How does an antibody grip a surface where aromatic and aliphatic side chains sit among charged groups that prefer water? That is the problem posed by this site, made largely of loops and helices, on a DUF2442 domain-containing protein from Pseudomonadota.

Target sequence: MYWDVKQVEVKDVHKLFVIFEDGKAGMFNLSPYLDFGVFKELQNNAYFKQVSIEHGAVTWPHGQDIAPETLYAETINQ

Starting antibody Fv: VH: QVQLQQSGAELMKPGASVKISCKATGYTFITNRMEWVKQRPGHGLEWIGEIRRYSGVAHYNEKFKGKATFTADKSSNTAYMQLSSLTSEDSAVYYCARLILYRGRLIIYWGQGTSVTVSS VL: DIKMTQSPSSMYASLGERVTITCKASQDLDAYINWFQQKPGKSPKTLIYRNSDLADGVPSRFSGSGSGQDYSLTISSLEYEDMGIYYCLQHDDYLWTFGSGTKLEIK

Predicted complex (target, then binder):
Amino acid sequence: MYWDVKQVEVKDVHKLFVIFEDGKAGMFNLSPYLDFGVFKELQNNAYFKQVSIEHGAVTWPHGQDIAPETLYAETINQ
Amino acid sequence: QVQLQQSGAELMKPGASVKISCKATGYTFITNRMEWVKQRPGHGLEWIGEIRRYSGVAHYNEKFKGKATFTADKSSNTAYMQLSSLTSEDSAVYYCARLILYRGRLIIYWGQGTSVTVSS
Amino acid sequence: DIKMTQSPSSMYASLGERVTITCKASQDLDAYINWFQQKPGKSPKTLIYRNSDLADGVPSRFSGSGSGQDYSLTISSLEYEDMGIYYCLQHDDYLWTFGSGTKLEIK
């Protein structure tokens, strides 16, 4: 899908730089996600930096993920 | 506009099985958690469990193991909960719920509910 | 499992009265608690998320507070439209636990 994530990089505290399969690229702010306990581990910077891509989605080792279409819609182009 | 549209009311016989659907409409949101909640009159809200899209792992409240089974169809944006071996204790309203991003906040968004009535 | 003890189970209150509903958790929630209102025949509606943050469109007479194991929802001045059932939810872990509910009626 055009919203699949191709590359992800940690750029700042709770901010990701992402590149999508269609070439869209920009910054995403994860701060709203920290309001829920399932995402509380992301407050730890060492854990946050373990971000990866699984099946086109941004993912962390303990099963947290962000829906690619949400990430695509909310990423601010640079 | 995002909505979680659940399937219609079900009138069931004891011992049967029922499958409840929950479809996202208006915009495709696929979050990592899809929640199911039971509500009986006088018993409040009970969490049945969740399924995580990324891993495909389902986690059930121990009370509902063997009763509820979760599945999902990504191509139709539809989640399912099957309830097996129905009894009168299964008569309830069942909600699906999802975490969605709305106006910069991560919130719990609820389906409209599905009434299941198990007649004697 | 985190147990949630909600009280009272039901109450009657007068218009304009200050109403307080409490939830006690079996362990520290670190403020990972939400509050919901449910009207007859409707789905639950979020009032308060993350202990004290008011949801969009919710009147300012609603507030949430607490820490550790002890949390409360307050309606500063009861309005007729506030009748319904109120629930707390802990979401500190992936296992959700609801309070048993408080039915609020106006006398």

All structures and outcomes here are predicted by a model, and none comes from experiment. Numbering runs sequentially along each chain, without an antibody scheme.

At the start, heavy-chain L99, L106 and I108 and light-chain Y32 and H91 gather around target F36. The starting design is the first running best.

## Round 1

Q: What does heavy-chain Y54M, in CDR-H2, do?

A: Computed binding stays about the same. The tyrosine only grazes target H55, while flexible methionine settles against it, and the heavy-chain Y27 backbone gains a hydrogen bond to target T70. These contacts bring no clear benefit, and the mutation is set aside.

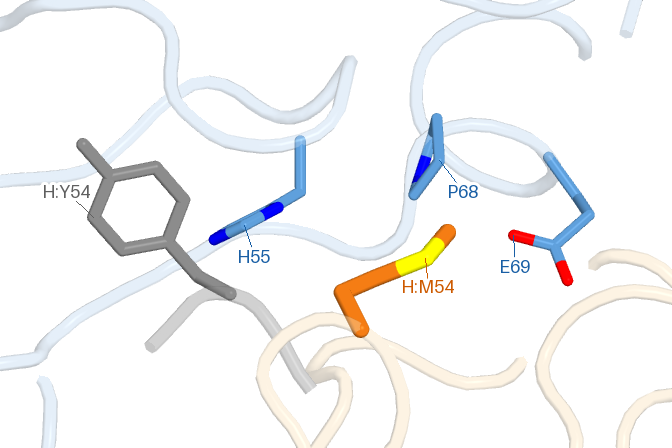
Heavy-chain Y54M near target H55, P68 and E69, with the old binder overlaid on the new pose, the old side chain gray, the new orange and target residues blue. In every panel, a dashed line is a polar contact in that particular model; the text counts only contacts that most of the models share.

## Round 2

Q: How does light-chain Y94D, in CDR-L3, fare?

A: It underperforms in silico and is dropped. The tyrosine lightly brushes target V38. A carboxylate may be costly beside that nonpolar residue, but the variant cannot be placed reliably, so this is conjecture.

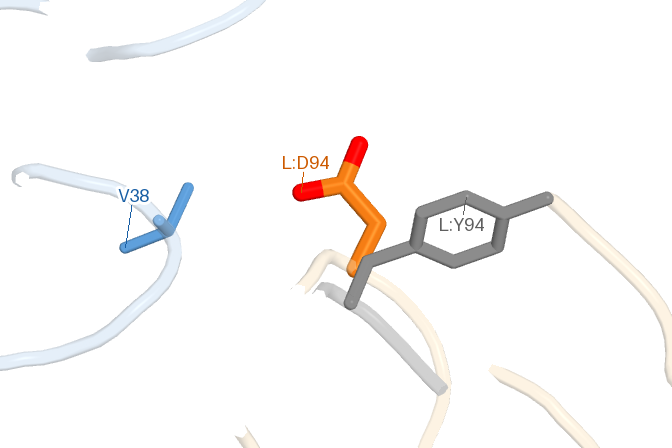
Light-chain Y94D with target V38.

## Round 3

Q: What if heavy-chain Y54M comes with light-chain D92G, in CDR-L3?

A: The pair is predicted to boost binding, giving a new running best. Methionine again rests against target H55, and heavy-chain R52 now meets target G63. Glycine gives up the aspartate's salt bridge to target K40 but keeps the backbone hydrogen bond. Since heavy-chain Y54M alone changes little, the gain probably depends on the glycine, by itself or in combination.

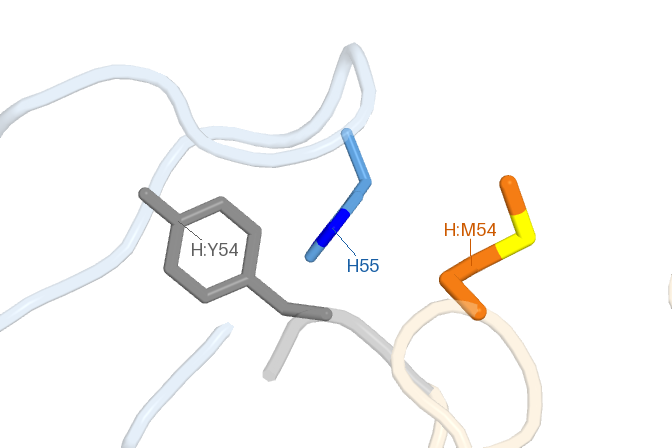
Heavy-chain Y54M beside target H55, with the old binder overlaid on the new pose.

## Round 4

Q: What follows from heavy-chain L99Y, in CDR-H3?

A: Computed binding goes down, so leucine stays. Leucine contacts target F36, whereas tyrosine meets target V38. Despite new contacts elsewhere, heavy-chain I108 loses target F36 and heavy-chain L106 loses target F39, suggesting that the larger ring disturbs a fitted hydrophobic cluster.

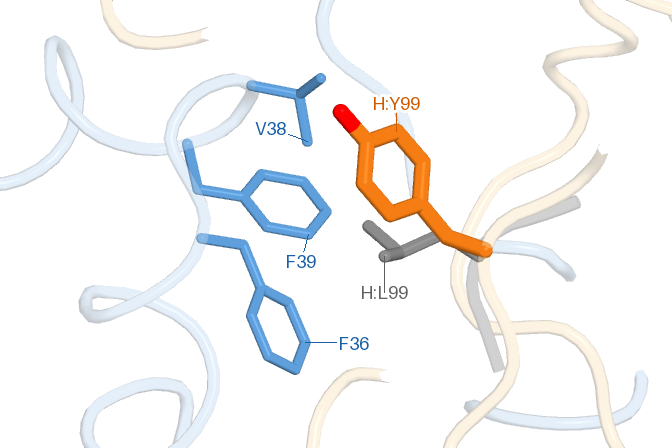
Heavy-chain L99Y with target F36, V38 and F39.

## Round 5

Q: What is the effect of light-chain A31N, in CDR-L1?

A: Predicted binding is essentially unchanged, and alanine remains. Neither residue holds a lasting contact with the target, so the added amide apparently has no partner.

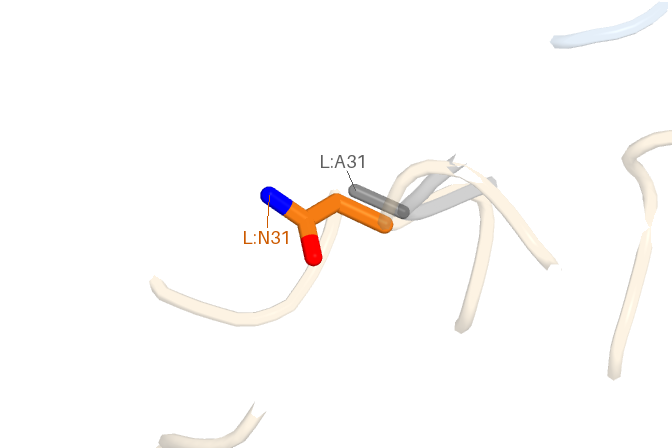
Light-chain A31N, with no target residue near enough to show.

## Round 6

Q: How do heavy-chain N32D, in CDR-H1, and heavy-chain R52N, in CDR-H2, fare together?

A: The variant is a far poorer predicted binder and is discarded. In the running best, heavy-chain N32 hydrogen-bonds to target D65 and touches target A67, while heavy-chain R52 hydrogen-bonds to the target G63 backbone. The variant has no dependable pose. Repulsion from target D65 and loss of the arginine's reach are both plausible causes, but cannot be separated.

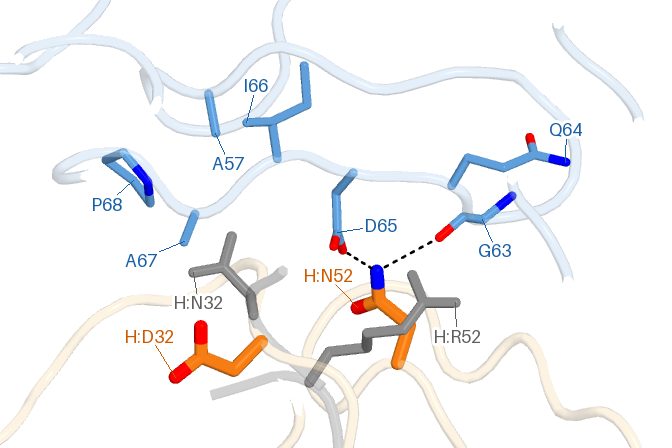
Heavy-chain N32D and R52N with target residues including G63, D65 and A67.

## Round 7

Q: What do heavy-chain G104H and L106F do in CDR-H3?

A: They are predicted to diminish binding, and neither is kept. Glycine skims target P32, while histidine finds no stable partner. Leucine lies against target Y33, F36 and F39, whereas phenylalanine contacts target P32, Y33 and D35. Heavy-chain L101 also loses target Y33. Looser packing on the aromatic patch may be responsible, though either mutation could contribute.

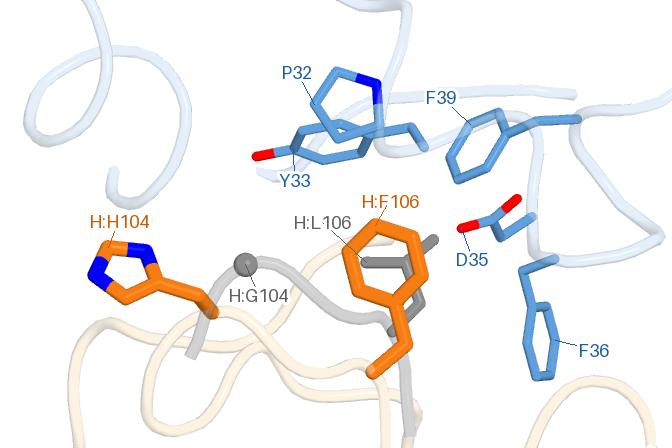
Heavy-chain G104H and L106F with target P32, Y33, D35, F36 and F39.

## Round 8

Q: What happens when heavy-chain L106F is paired with light-chain G92E?

A: This design underperforms in silico, so the running best stands. Phenylalanine reaches target P32, Y33 and F36 but misses target F39. Glutamate loses the glycine's backbone hydrogen bond to target K40 and only brushes target G37 and V38, although light-chain D30 gains a salt bridge to that lysine. Both variants carrying this phenylalanine lose its predecessor's contact with target F39, hinting that leucine fits better.

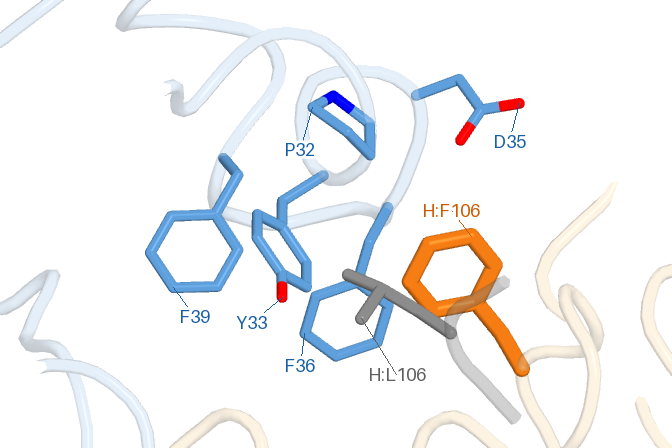
Heavy-chain L106F with target P32, Y33, D35, F36 and F39.

## Round 9

Q: How does the design respond to light-chain H91Y, in CDR-L3?

A: Computed binding goes down sharply, and histidine is retained. It sits against target F36 and hydrogen-bonds to the target G37 backbone. The longer tyrosine may be unable to fill both roles, but no reliable pose confirms this.

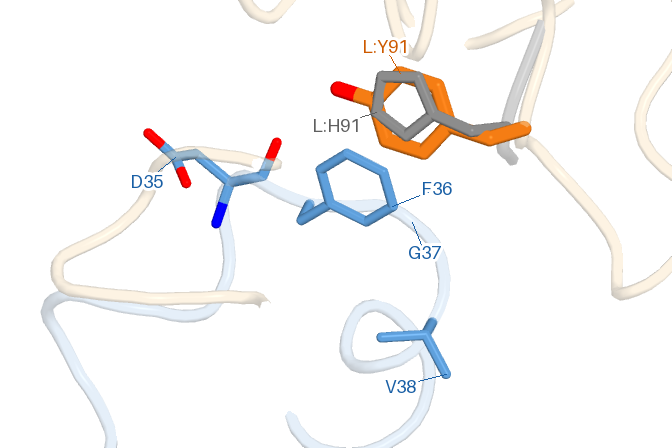
Light-chain H91Y overlaid on the earlier design's pose, with target D35, F36, G37 and V38.

## Round 10

Q: What comes of combining heavy-chain N32T and G104N?

A: The result is a far better predicted binder and becomes the running best. Threonine preserves the hydrogen bonding to target D65 and the contact with target A67. The new asparagine, like the glycine, only skims target P32. Elsewhere, heavy-chain M54 extends its contacts to target A57 and P68. The local contacts do not explain so large a gain, and neither mutation can be credited alone.

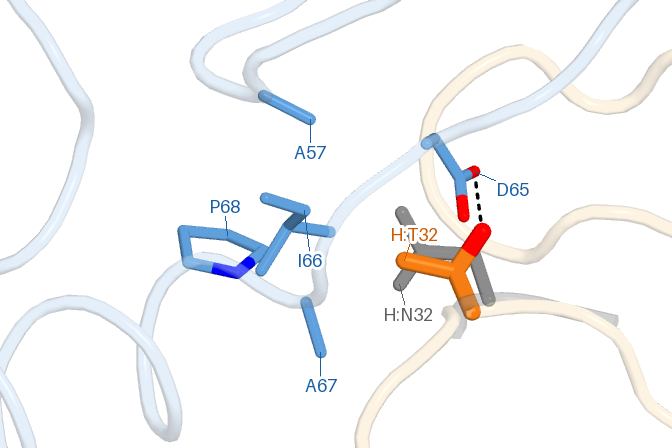
Heavy-chain N32T with target A57, D65, I66, A67 and P68.

## Round 11

Q: What does heavy-chain T28K, in CDR-H1, do?

A: It outperforms the running best in silico and is carried forward. Threonine scarcely reaches target T70, whereas lysine forms a salt bridge with target E74, so its length and positive charge appear to suit this acidic spot. Heavy-chain L99 also gains target V38, and heavy-chain N104 settles against target P32.

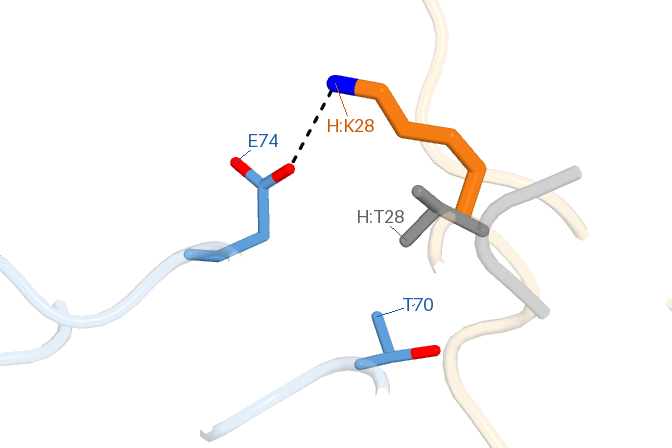
Heavy-chain T28K with target T70 and E74.

## Round 12

Q: What is the effect of heavy-chain R53E, in CDR-H2?

A: It is predicted to diminish binding greatly and is rejected. Arginine forms a salt bridge with target E69, while glutamate holds no steady contact, probably because like charges repel. Hydrogen bonds from heavy-chain R52 to target G63 and from heavy-chain framework N77 to target E69 also vanish.

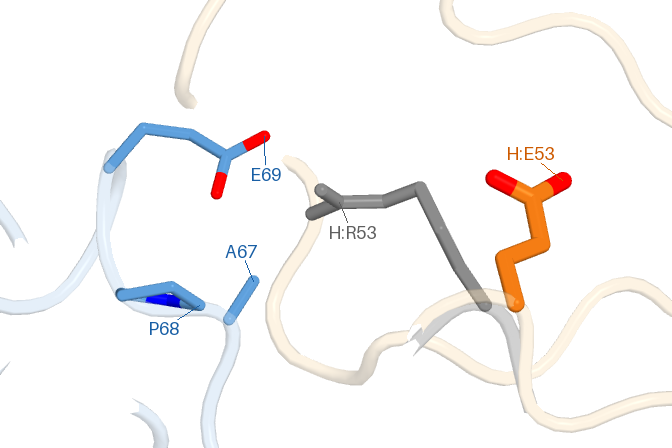
Heavy-chain R53E with target A67, P68 and E69.

## Round 13

Q: How does heavy-chain N104V, in CDR-H3, fare?

A: It makes a much poorer predicted binder, so asparagine stays. Valine loses the asparagine's contact with target P32, and heavy-chain L99 loses target V38. Asparagine and glycine tolerate backbone angles that branched valine disfavors, so loop shape may matter here. The contacts alone hardly explain the size of the drop.

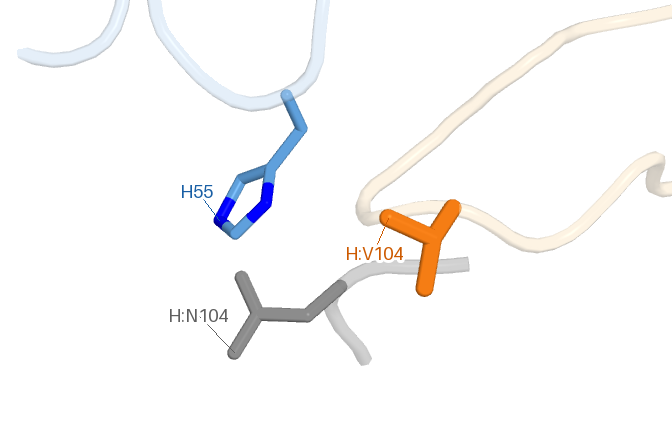
Heavy-chain N104V with target H55, the old binder overlaid on the new pose.

## Round 14

Q: What follows from heavy-chain F29G, in CDR-H1?

A: Computed binding goes down, and the mutation is dropped. The backbone hydrogen bond to target T70 survives, but heavy-chain K28 loses its salt bridge, heavy-chain N77 its bond to target E69, and heavy-chain L99 its contact with target V38. The ring may brace the loop, which glycine would loosen.

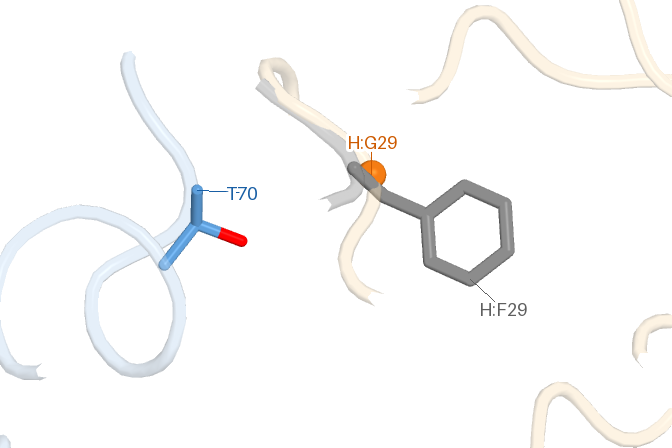
Heavy-chain F29G with target T70.

## Round 15

Q: What do heavy-chain K28R and R52G do together?

A: They underperform by a wide margin in silico, and neither is kept. The new arginine merely grazes target T70 in place of lysine's salt bridge to target E74, and glycine abandons target G63. Heavy-chain R33 takes up hydrogen bonding to that backbone, but heavy-chain Y27 and T31 lose target W3 and F39, respectively. Either mutation, or both, could cause the decline.

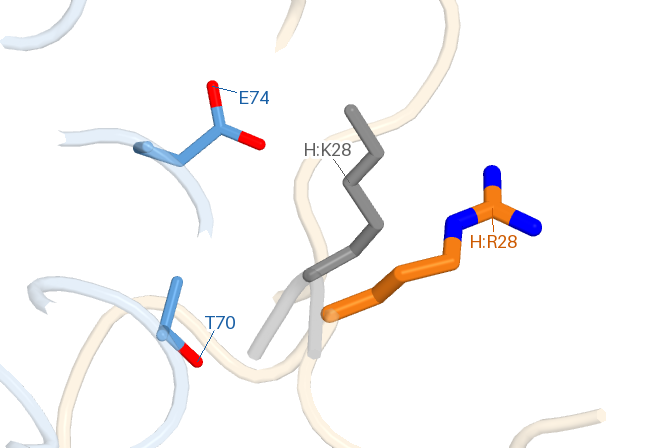
Heavy-chain K28R with target T70 and E74.

## What this target wants

The overall best comes from round 11 and is a far better predicted binder than the start. It carries heavy-chain T28K, N32T, Y54M and G104N, with light-chain D92G.

Final sequence: VH: QVQLQQSGAELMKPGASVKISCKATGYKFITTRMEWVKQRPGHGLEWIGEIRRMSGVAHYNEKFKGKATFTADKSSNTAYMQLSSLTSEDSAVYYCARLILYRNRLIIYWGQGTSVTVSS VL: DIKMTQSPSSMYASLGERVTITCKASQDLDAYINWFQQKPGKSPKTLIYRNSDLADGVPSRFSGSGSGQDYSLTISSLEYEDMGIYYCLQHGDYLWTFGSGTKLEIK

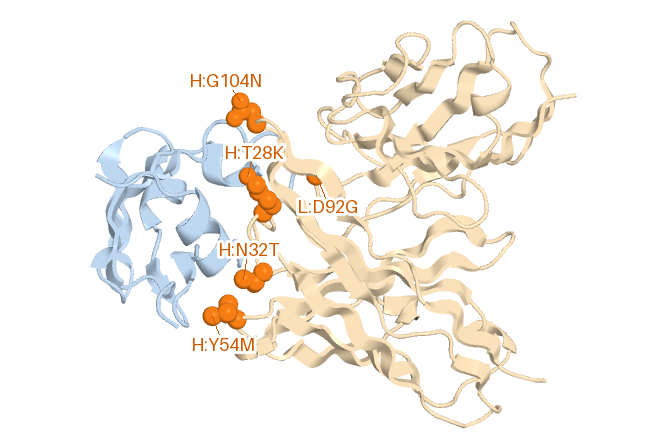
The final complex, with the target pale blue, the binder pale orange and side chains that differ from the start as orange spheres.

Around target Y33, F36 and F39, the predictions favor aliphatic side chains at heavy-chain L99, L106 and I108, alongside the compact, hydrogen-bonding ring of light-chain H91. At target E74 and E69, they favor the positive charges of heavy-chain K28 and R53. Heavy-chain T32 and R52 supply hydrogen bonds to target D65 and G63, with flexible heavy-chain M54 nearby. Heavy-chain F29 and N104 and light-chain G92 may help by shaping their loops.

The predictions disfavor tyrosine at heavy-chain 99 or light-chain 91, acids at heavy-chain 53 or light-chain 94, glycine at heavy-chain 29 and valine at heavy-chain 104. Paired mutations also argue, less decisively, against heavy-chain L106F, N32D and the removal of heavy-chain R52.